The target was the terminase small subunit from Escherichia coli.

Target sequence: MLTTQKRKFALALMSGKNKTASAIAAGYSAKTARVKGSQLAKDPEVLAFIARKQCETVEVDEVPVYPH

Starting minibinder: SIEEIKKEIIKILKELVKKYPNEIEDIFIPQFALTPKKYTDDFKKEAKKLKSDEERIKLFLDFAKKIYDKMSEKMLKKHLKLAKLYAKILNSND

Modelled complex:
Amino acid sequence: MLTTQKRKFALALMSGKNKTASAIAAGYSAKTARVKGSQLAKDPEVLAFIARKQCETVEVDEVPVYPH
Amino acid sequence: SIEEIKKEIIKILKELVKKYPNEIEDIFIPQFALTPKKYTDDFKKEAKKLKSDEERIKLFLDFAKKIYDKMSEKMLKKHLKLAKLYAKILNSND
Repeated sequence: MLTTQKRKFALALMSGKNKTASAIAAGYSAKTARVKGSQLAKDPEVLAFIARKQCETVEVDEVPVYPH
Repeated sequence: SIEEIKKEIIKILKELVKKYPNEIEDIFIPQFALTPKKYTDDFKKEAKKLKSDEERIKLFLDFAKKIYDKMSEKMLKKHLKLAKLYAKILNSND
């Protein structure tokens, strides 16, 4: 589930912050931010949000719809 | 050129999936195949049938190449930025 904290973490990463700084910016504890940031950086919902934001302005009708 | 962009994306993705093969089904397939959810789910099911990381890597890279052959230059540039961003995020030391 994409929580508000995970979304804030993703946006901080996209702004250029490293994983630890992004976890702190998202409201996670500074004492555990290094471990939490490392975990969140592999979180599929965080990475999916980043992909959607990165491609948000792209016309999607040109993308193939199936593998074969 | 378009071909140089495609080649660079594939190079980055190949390095990433080799380093993180357990993430192929849930991260790389969904995020680098901008396709309807049903086709992404079909690819995930096919990847799960494969026993080796090398087979799953080949499936992903073959799929990615087919997708990029259909993309505009504008979209390829966005995907190149995404691939570089994922590499920075996944590979960085904090």

All structures, and every gain or loss in binding, were predicted by computation and not checked by experiment.

The first variant was Y86F. Binder Tyr86, in helix 5, lay against target Leu47 and hydrogen-bonded to its backbone. The change was computed to be favorable, and the variant became the parent. Phe86 kept the Leu47 contact without the hydrogen bond, and the binder shifted, bringing its Pro30 against target Leu47 and Ala48. This nonpolar patch probably suited a ring with no hydroxyl to bury.

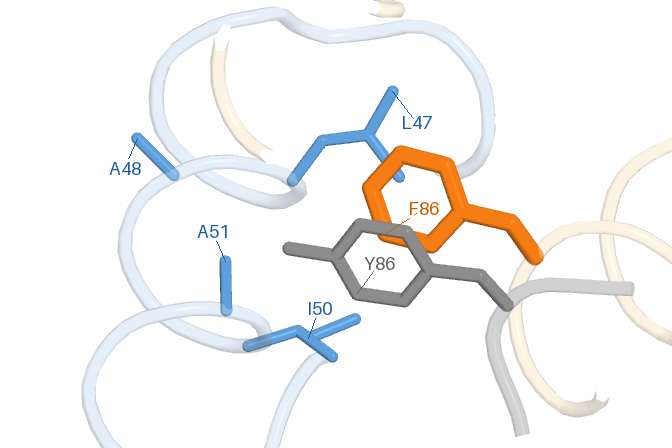
Y86F beside target Leu47, Ala48, Ile50 and Ala51, with the old side chain in gray, the new one in orange and target residues in blue. In every panel, a dashed line is a polar contact in that particular model; the text counts only contacts that most of the models share.

In P30G+L85Y, binder Pro30 in helix 2 had touched target Leu47 and Ala48, and Leu85 in helix 5 had touched target Ile50. The pair was superior by the score and was carried forward. The binder moved again, with Gly30 only grazing the target. Tyr85 kept Ile50, reached Met14 and hydrogen-bonded to the Leu13 backbone. Either the longer reach of tyrosine or the room left by glycine may have helped.

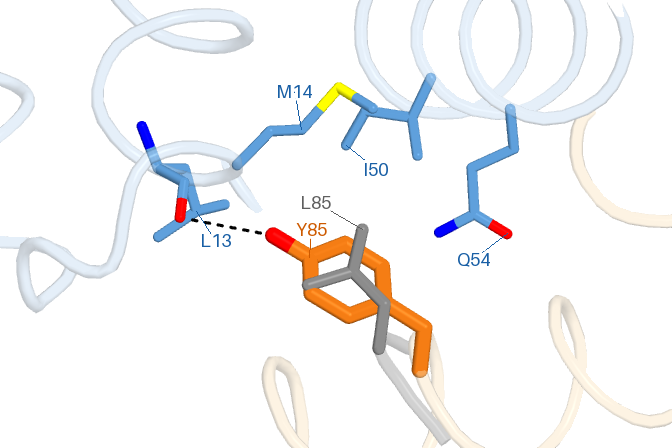
L85Y with target Leu13, Met14, Ile50 and Gln54.

D26F replaced a helix 2 aspartate that rested against target Pro44. It was predicted to destabilize the complex severely. No reliable binding arrangement emerged, perhaps because a large nonpolar ring did not fit there.

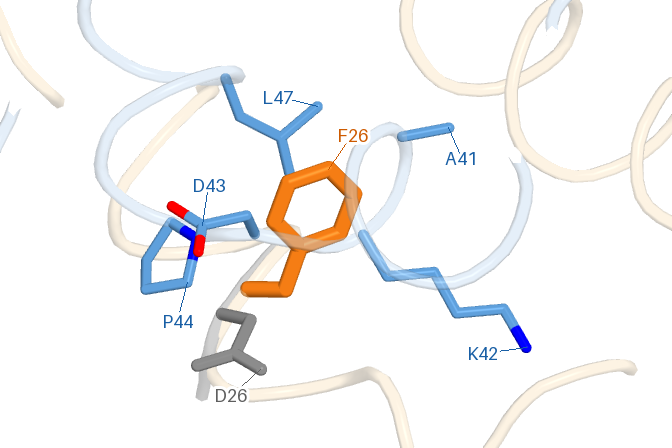
D26F overlaid on the parent's pose, near target Lys42, Asp43 and Pro44.

Binder Ser92, in the C-terminal loop, hydrogen-bonded through its backbone to target Lys19. Changing it, in S92G, was computed to be unfavorable. That bond survived, but binder Asp94 lost its contact with target Asn18 and its bonds to the Lys19 and Thr20 backbone, forming a salt bridge with Lys19 instead. Glycine may have loosened the tail.

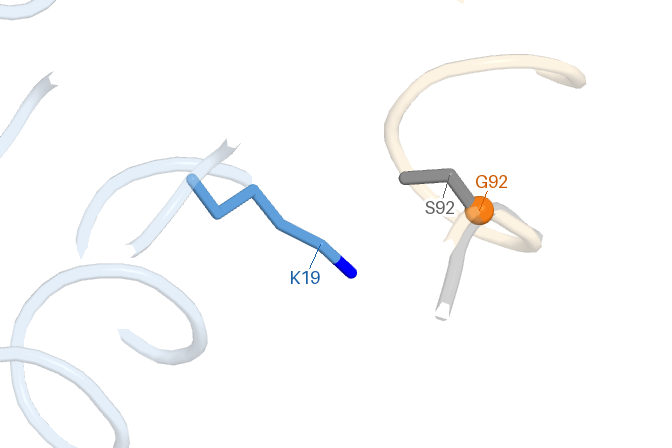
S92G beside target Lys19.

K78R altered a helix 5 lysine that touched target Val58 and formed a salt bridge with Glu59. The variant was inferior by the score. Arg78 kept the charge but only brushed target Cys55 and Val58, with no bridge. Its broader tip may have fitted poorly, though the contacts did not settle the cause.

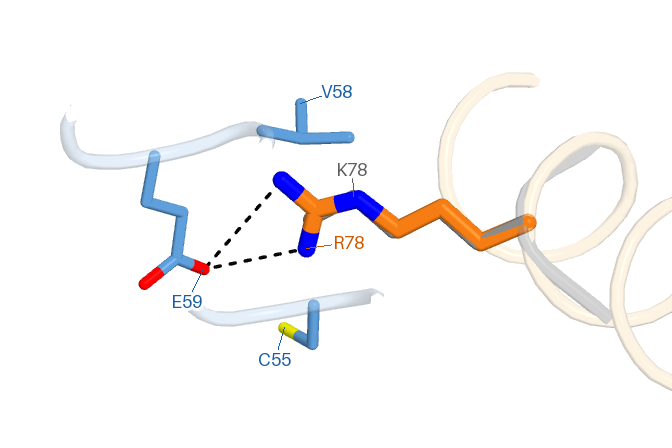
K78R with target Cys55, Val58 and Glu59.

Next came G30L, where the binder's glycine lay just within reach of target Leu47, Ala48 and Ala51. This was computed to be strongly unfavorable, and the binder could not be placed with confidence. Leucine probably needed more room than the gap against the target helix offered.

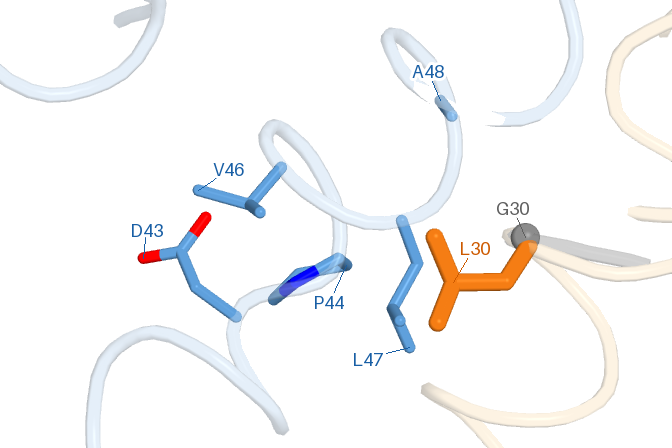
G30L overlaid on the parent's pose, near target Pro44, Leu47 and Ala48.

F86I exchanged the binder ring that sat against target Leu47 and Ile50 for a branched side chain. By the score, it was far inferior. Ile86 hardly reached Leu47 and lost Ile50, and the binder shifted. Isoleucine is hydrophobic too, but apparently lacked the length and flat face to fill this site.

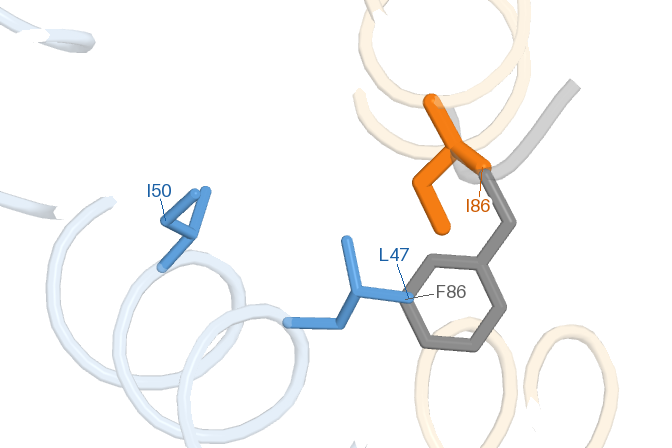
F86I with target Leu47 and Ile50.

I27R+D94T changed two distant binder sites. Ile27 in helix 2 lightly touched target Leu47, while the terminal Asp94 lay against target Asn18, Lys19 and Thr20 and hydrogen-bonded to the latter two. A large destabilization of the complex was predicted, and no dependable pose was found. A charge beside Leu47 or a disturbed tail could each have been responsible.

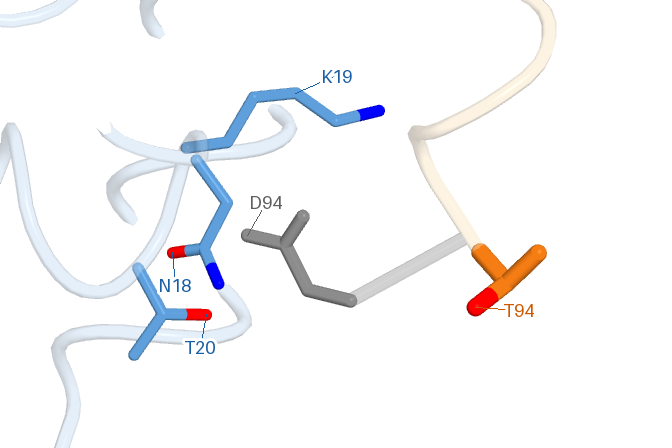
D94T overlaid on the parent's pose, with target Asn18, Lys19 and Thr20.

Binder Leu82 in helix 5 rested on target Ala51. The L82N variant proved inferior by the score. Asn82 still touched Ala51, but a polar amide was probably a poorer partner for the alanine methyl group.

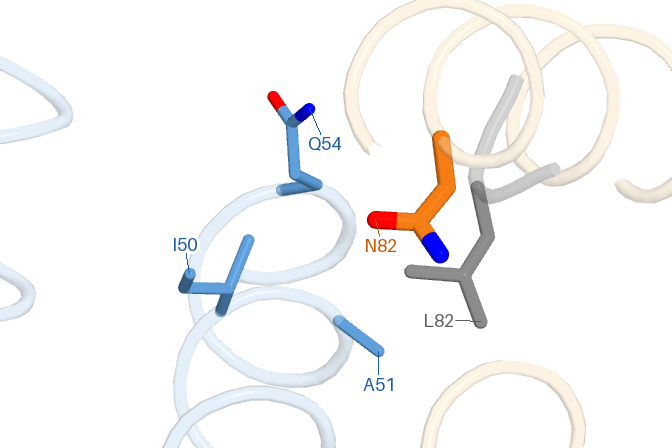
L82N with target Ile50, Ala51 and Gln54.

In I27T+L34M, binder Ile27 had only skimmed target Leu47, and Leu34, in the loop after helix 2, had lain against target Arg52 and Cys55. Together the changes were computed to be highly unfavorable. Thr27 remained marginal, while Met34 met Ala51 instead in a shifted pose. Losing the leucine's fit may have mattered, but so may placing a polar threonine in helix 2.

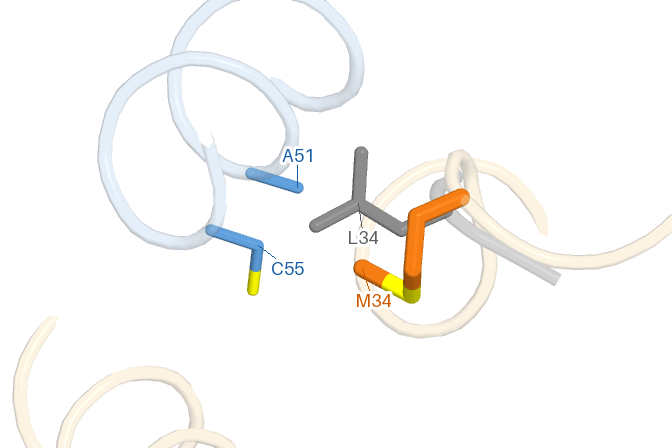
L34M near target Ala51 and Cys55, with the parent overlaid on the new pose.

Y85R+D94G replaced binder Tyr85, which touched target Met14 and Ile50 and bonded to the Leu13 backbone, and Asp94, which engaged target Asn18 through Thr20. The pair was predicted to destabilize the complex. Arg85 kept Met14 and Ile50 but hydrogen-bonded to Gln54 in place of Leu13. Gly94 bonded to Lys19 and Thr20 through its backbone but lacked the aspartate's packing. Either loss could have explained the result.

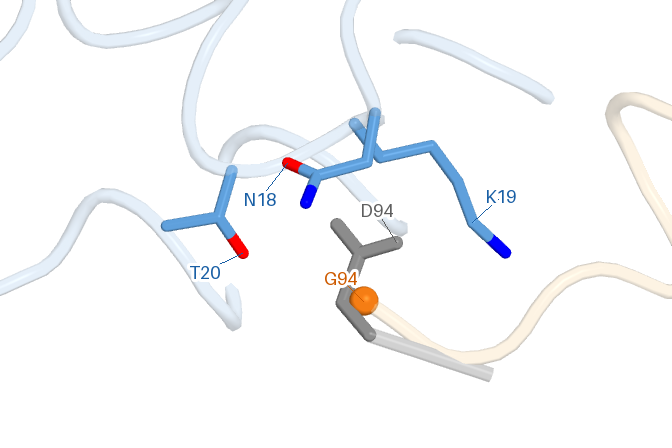
D94G with target Asn18, Lys19 and Thr20.

D26N returned to the binder aspartate beside target Pro44. This change was predicted to stabilize the complex, and it joined the parent. Asn26 kept Pro44 and added a hydrogen bond to the backbone of target Lys42. An amide is about the size of a carboxylate but can donate to a backbone carbonyl, which likely explained the gain. Removing a negative charge near target Asp43 may also have helped.

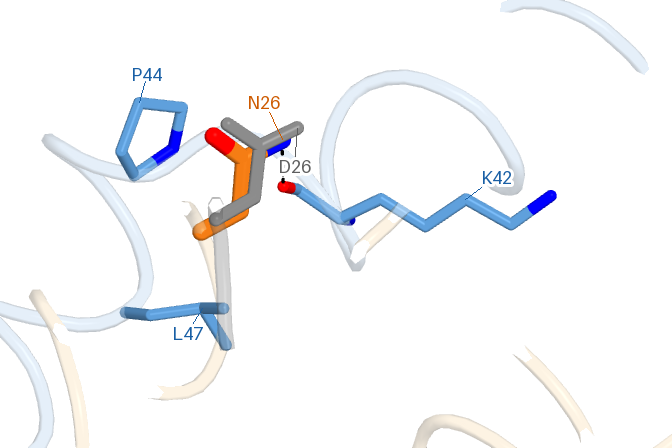
D26N with target Lys42, Pro44 and Leu47.

M75W enlarged a helix 5 residue that had no consistent contact with the target. The variant was about level with the parent by the score and was not kept. Trp75 reached target Cys55, but this added contact apparently contributed little.

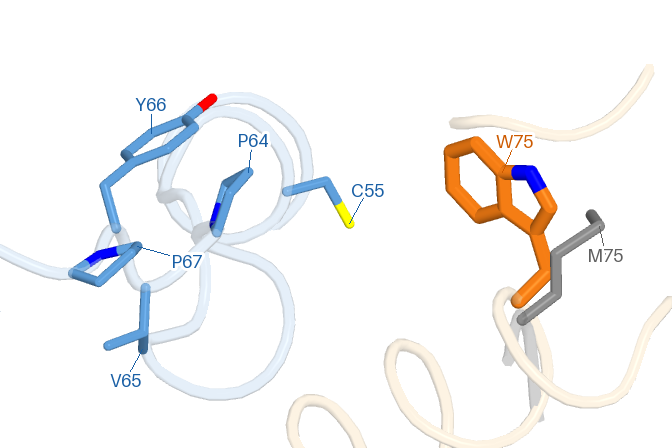
M75W with target Cys55 and Pro64 through Pro67.

N26L replaced the binder amide that bonded to the target's Lys42 backbone and touched Pro44. The computed effect was strongly unfavorable. Leu26 touched Lys42 but lost both the bond and Pro44, and binder Ile89 lost its backbone bond to target Lys19. Taken with the phenylalanine result, this suggested that the position needed a small polar side chain.

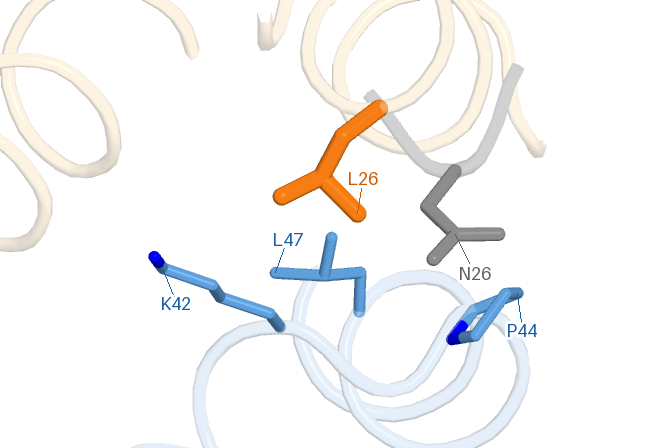
N26L with target Lys42, Pro44 and Leu47.

K78E reversed the charge of the binder lysine paired with target Glu59. It was computed to be roughly neutral, and the parent stood. Glu78 lay against target Val58 with no salt bridge. The bridge therefore seemed dispensable, and its loss alone was unlikely to explain the earlier arginine result.

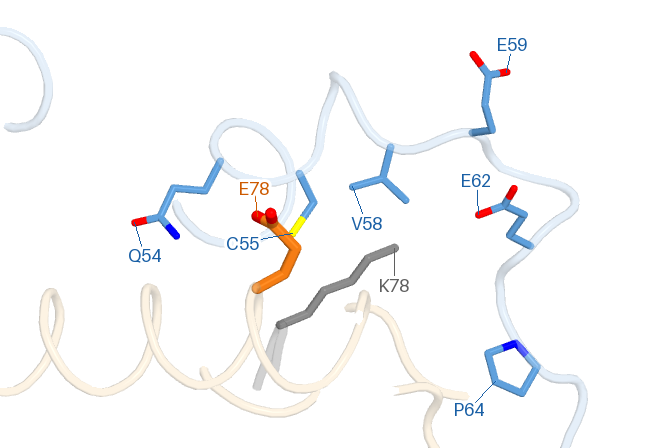
K78E with target Cys55, Val58, Glu59 and Glu62.

A33Q+L34Q changed neighbors in a binder loop, where Ala33 touched target Ala48 and Leu34 touched target Arg52 and Cys55. This variant was far inferior by the score. Gln33 spread across Ala48, Ala51 and Arg52, and Gln34 kept the leucine's partners, while binder Ile89 lost target Leu13. Despite the wider contact, the polar amides may have matched this largely nonpolar face poorly, and neither could be singled out.

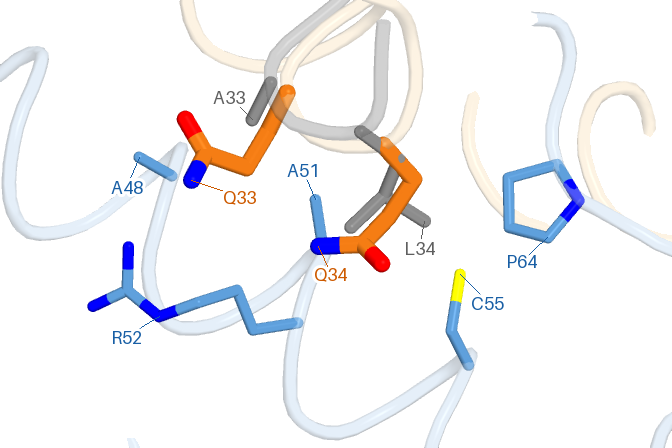
A33Q+L34Q with target Ala48, Ala51, Arg52 and Cys55.

In Y39W+K81L, binder Tyr39 in helix 3 had no lasting target contact, and Lys81 in helix 5 only grazed target Gln54. The complex was predicted to be about as stable as before, and the pair was left out. Trp39 and Leu81 were no more engaged than their predecessors, which probably explained the lack of effect.

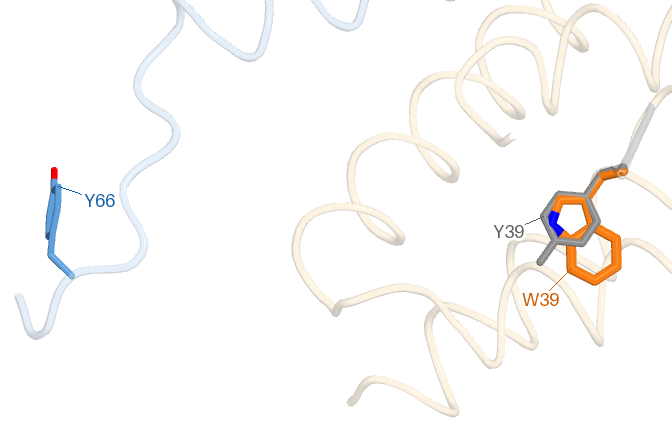
Y39W near target Tyr66.

K70V+L82A combined a helix 4 lysine that had no regular target contact with the helix 5 leucine lying against target Ala51 and Gln54. It was predicted to destabilize the complex greatly. Val70 reached target Tyr66 and Pro67, but Ala82 lost Ala51 and scarcely met Gln54. A gap left by the leucine would agree with the L82N result, although the valine could also have contributed.

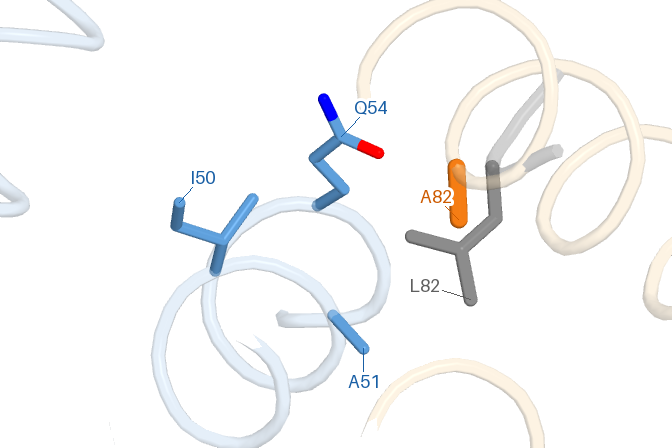
L82A with target Ile50, Ala51 and Gln54.

The best design overall carried D26N+P30G+L85Y+Y86F. It was far superior to the starting design by the score, and its interface was predicted with confidence.

Final sequence: SIEEIKKEIIKILKELVKKYPNEIENIFIGQFALTPKKYTDDFKKEAKKLKSDEERIKLFLDFAKKIYDKMSEKMLKKHLKLAKYFAKILNSND

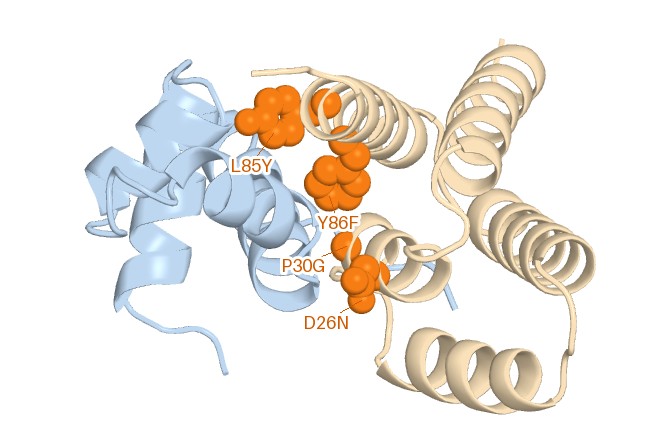
The final complex, with the target in pale blue, the binder in pale orange and the side chains that differ from the start as orange spheres.

The predictions favored a binder that covered the target's nonpolar patch with helix 5: phenylalanine at binder position 86 against Leu47 and Ile50, leucine at 82 against Ala51, and isoleucine at 89 against Leu13. Tyrosine at 85, reaching target Met14 and the Leu13 backbone, and glycine at 30 were favored as a pair. Binder position 26 was best served by a small, neutral hydrogen-bond donor facing the target's Lys42 backbone. Binder Ala33 and Leu34 covered target Ala48, Arg52 and Cys55, while Ser92 and Asp94 held the tail against target Asn18 through Thr20.

The predictions argued against large hydrophobic residues at binder positions 26 and 30, isoleucine at 86, a polar residue at 82, arginine at 78 and glycine at 92. Replacements at 27, 33, 34 and 94 also fared poorly, though they were tested only in pairs. Extra hydrophobic bulk at 39, 75 and 81, or a reversed charge at 78, brought no computed gain.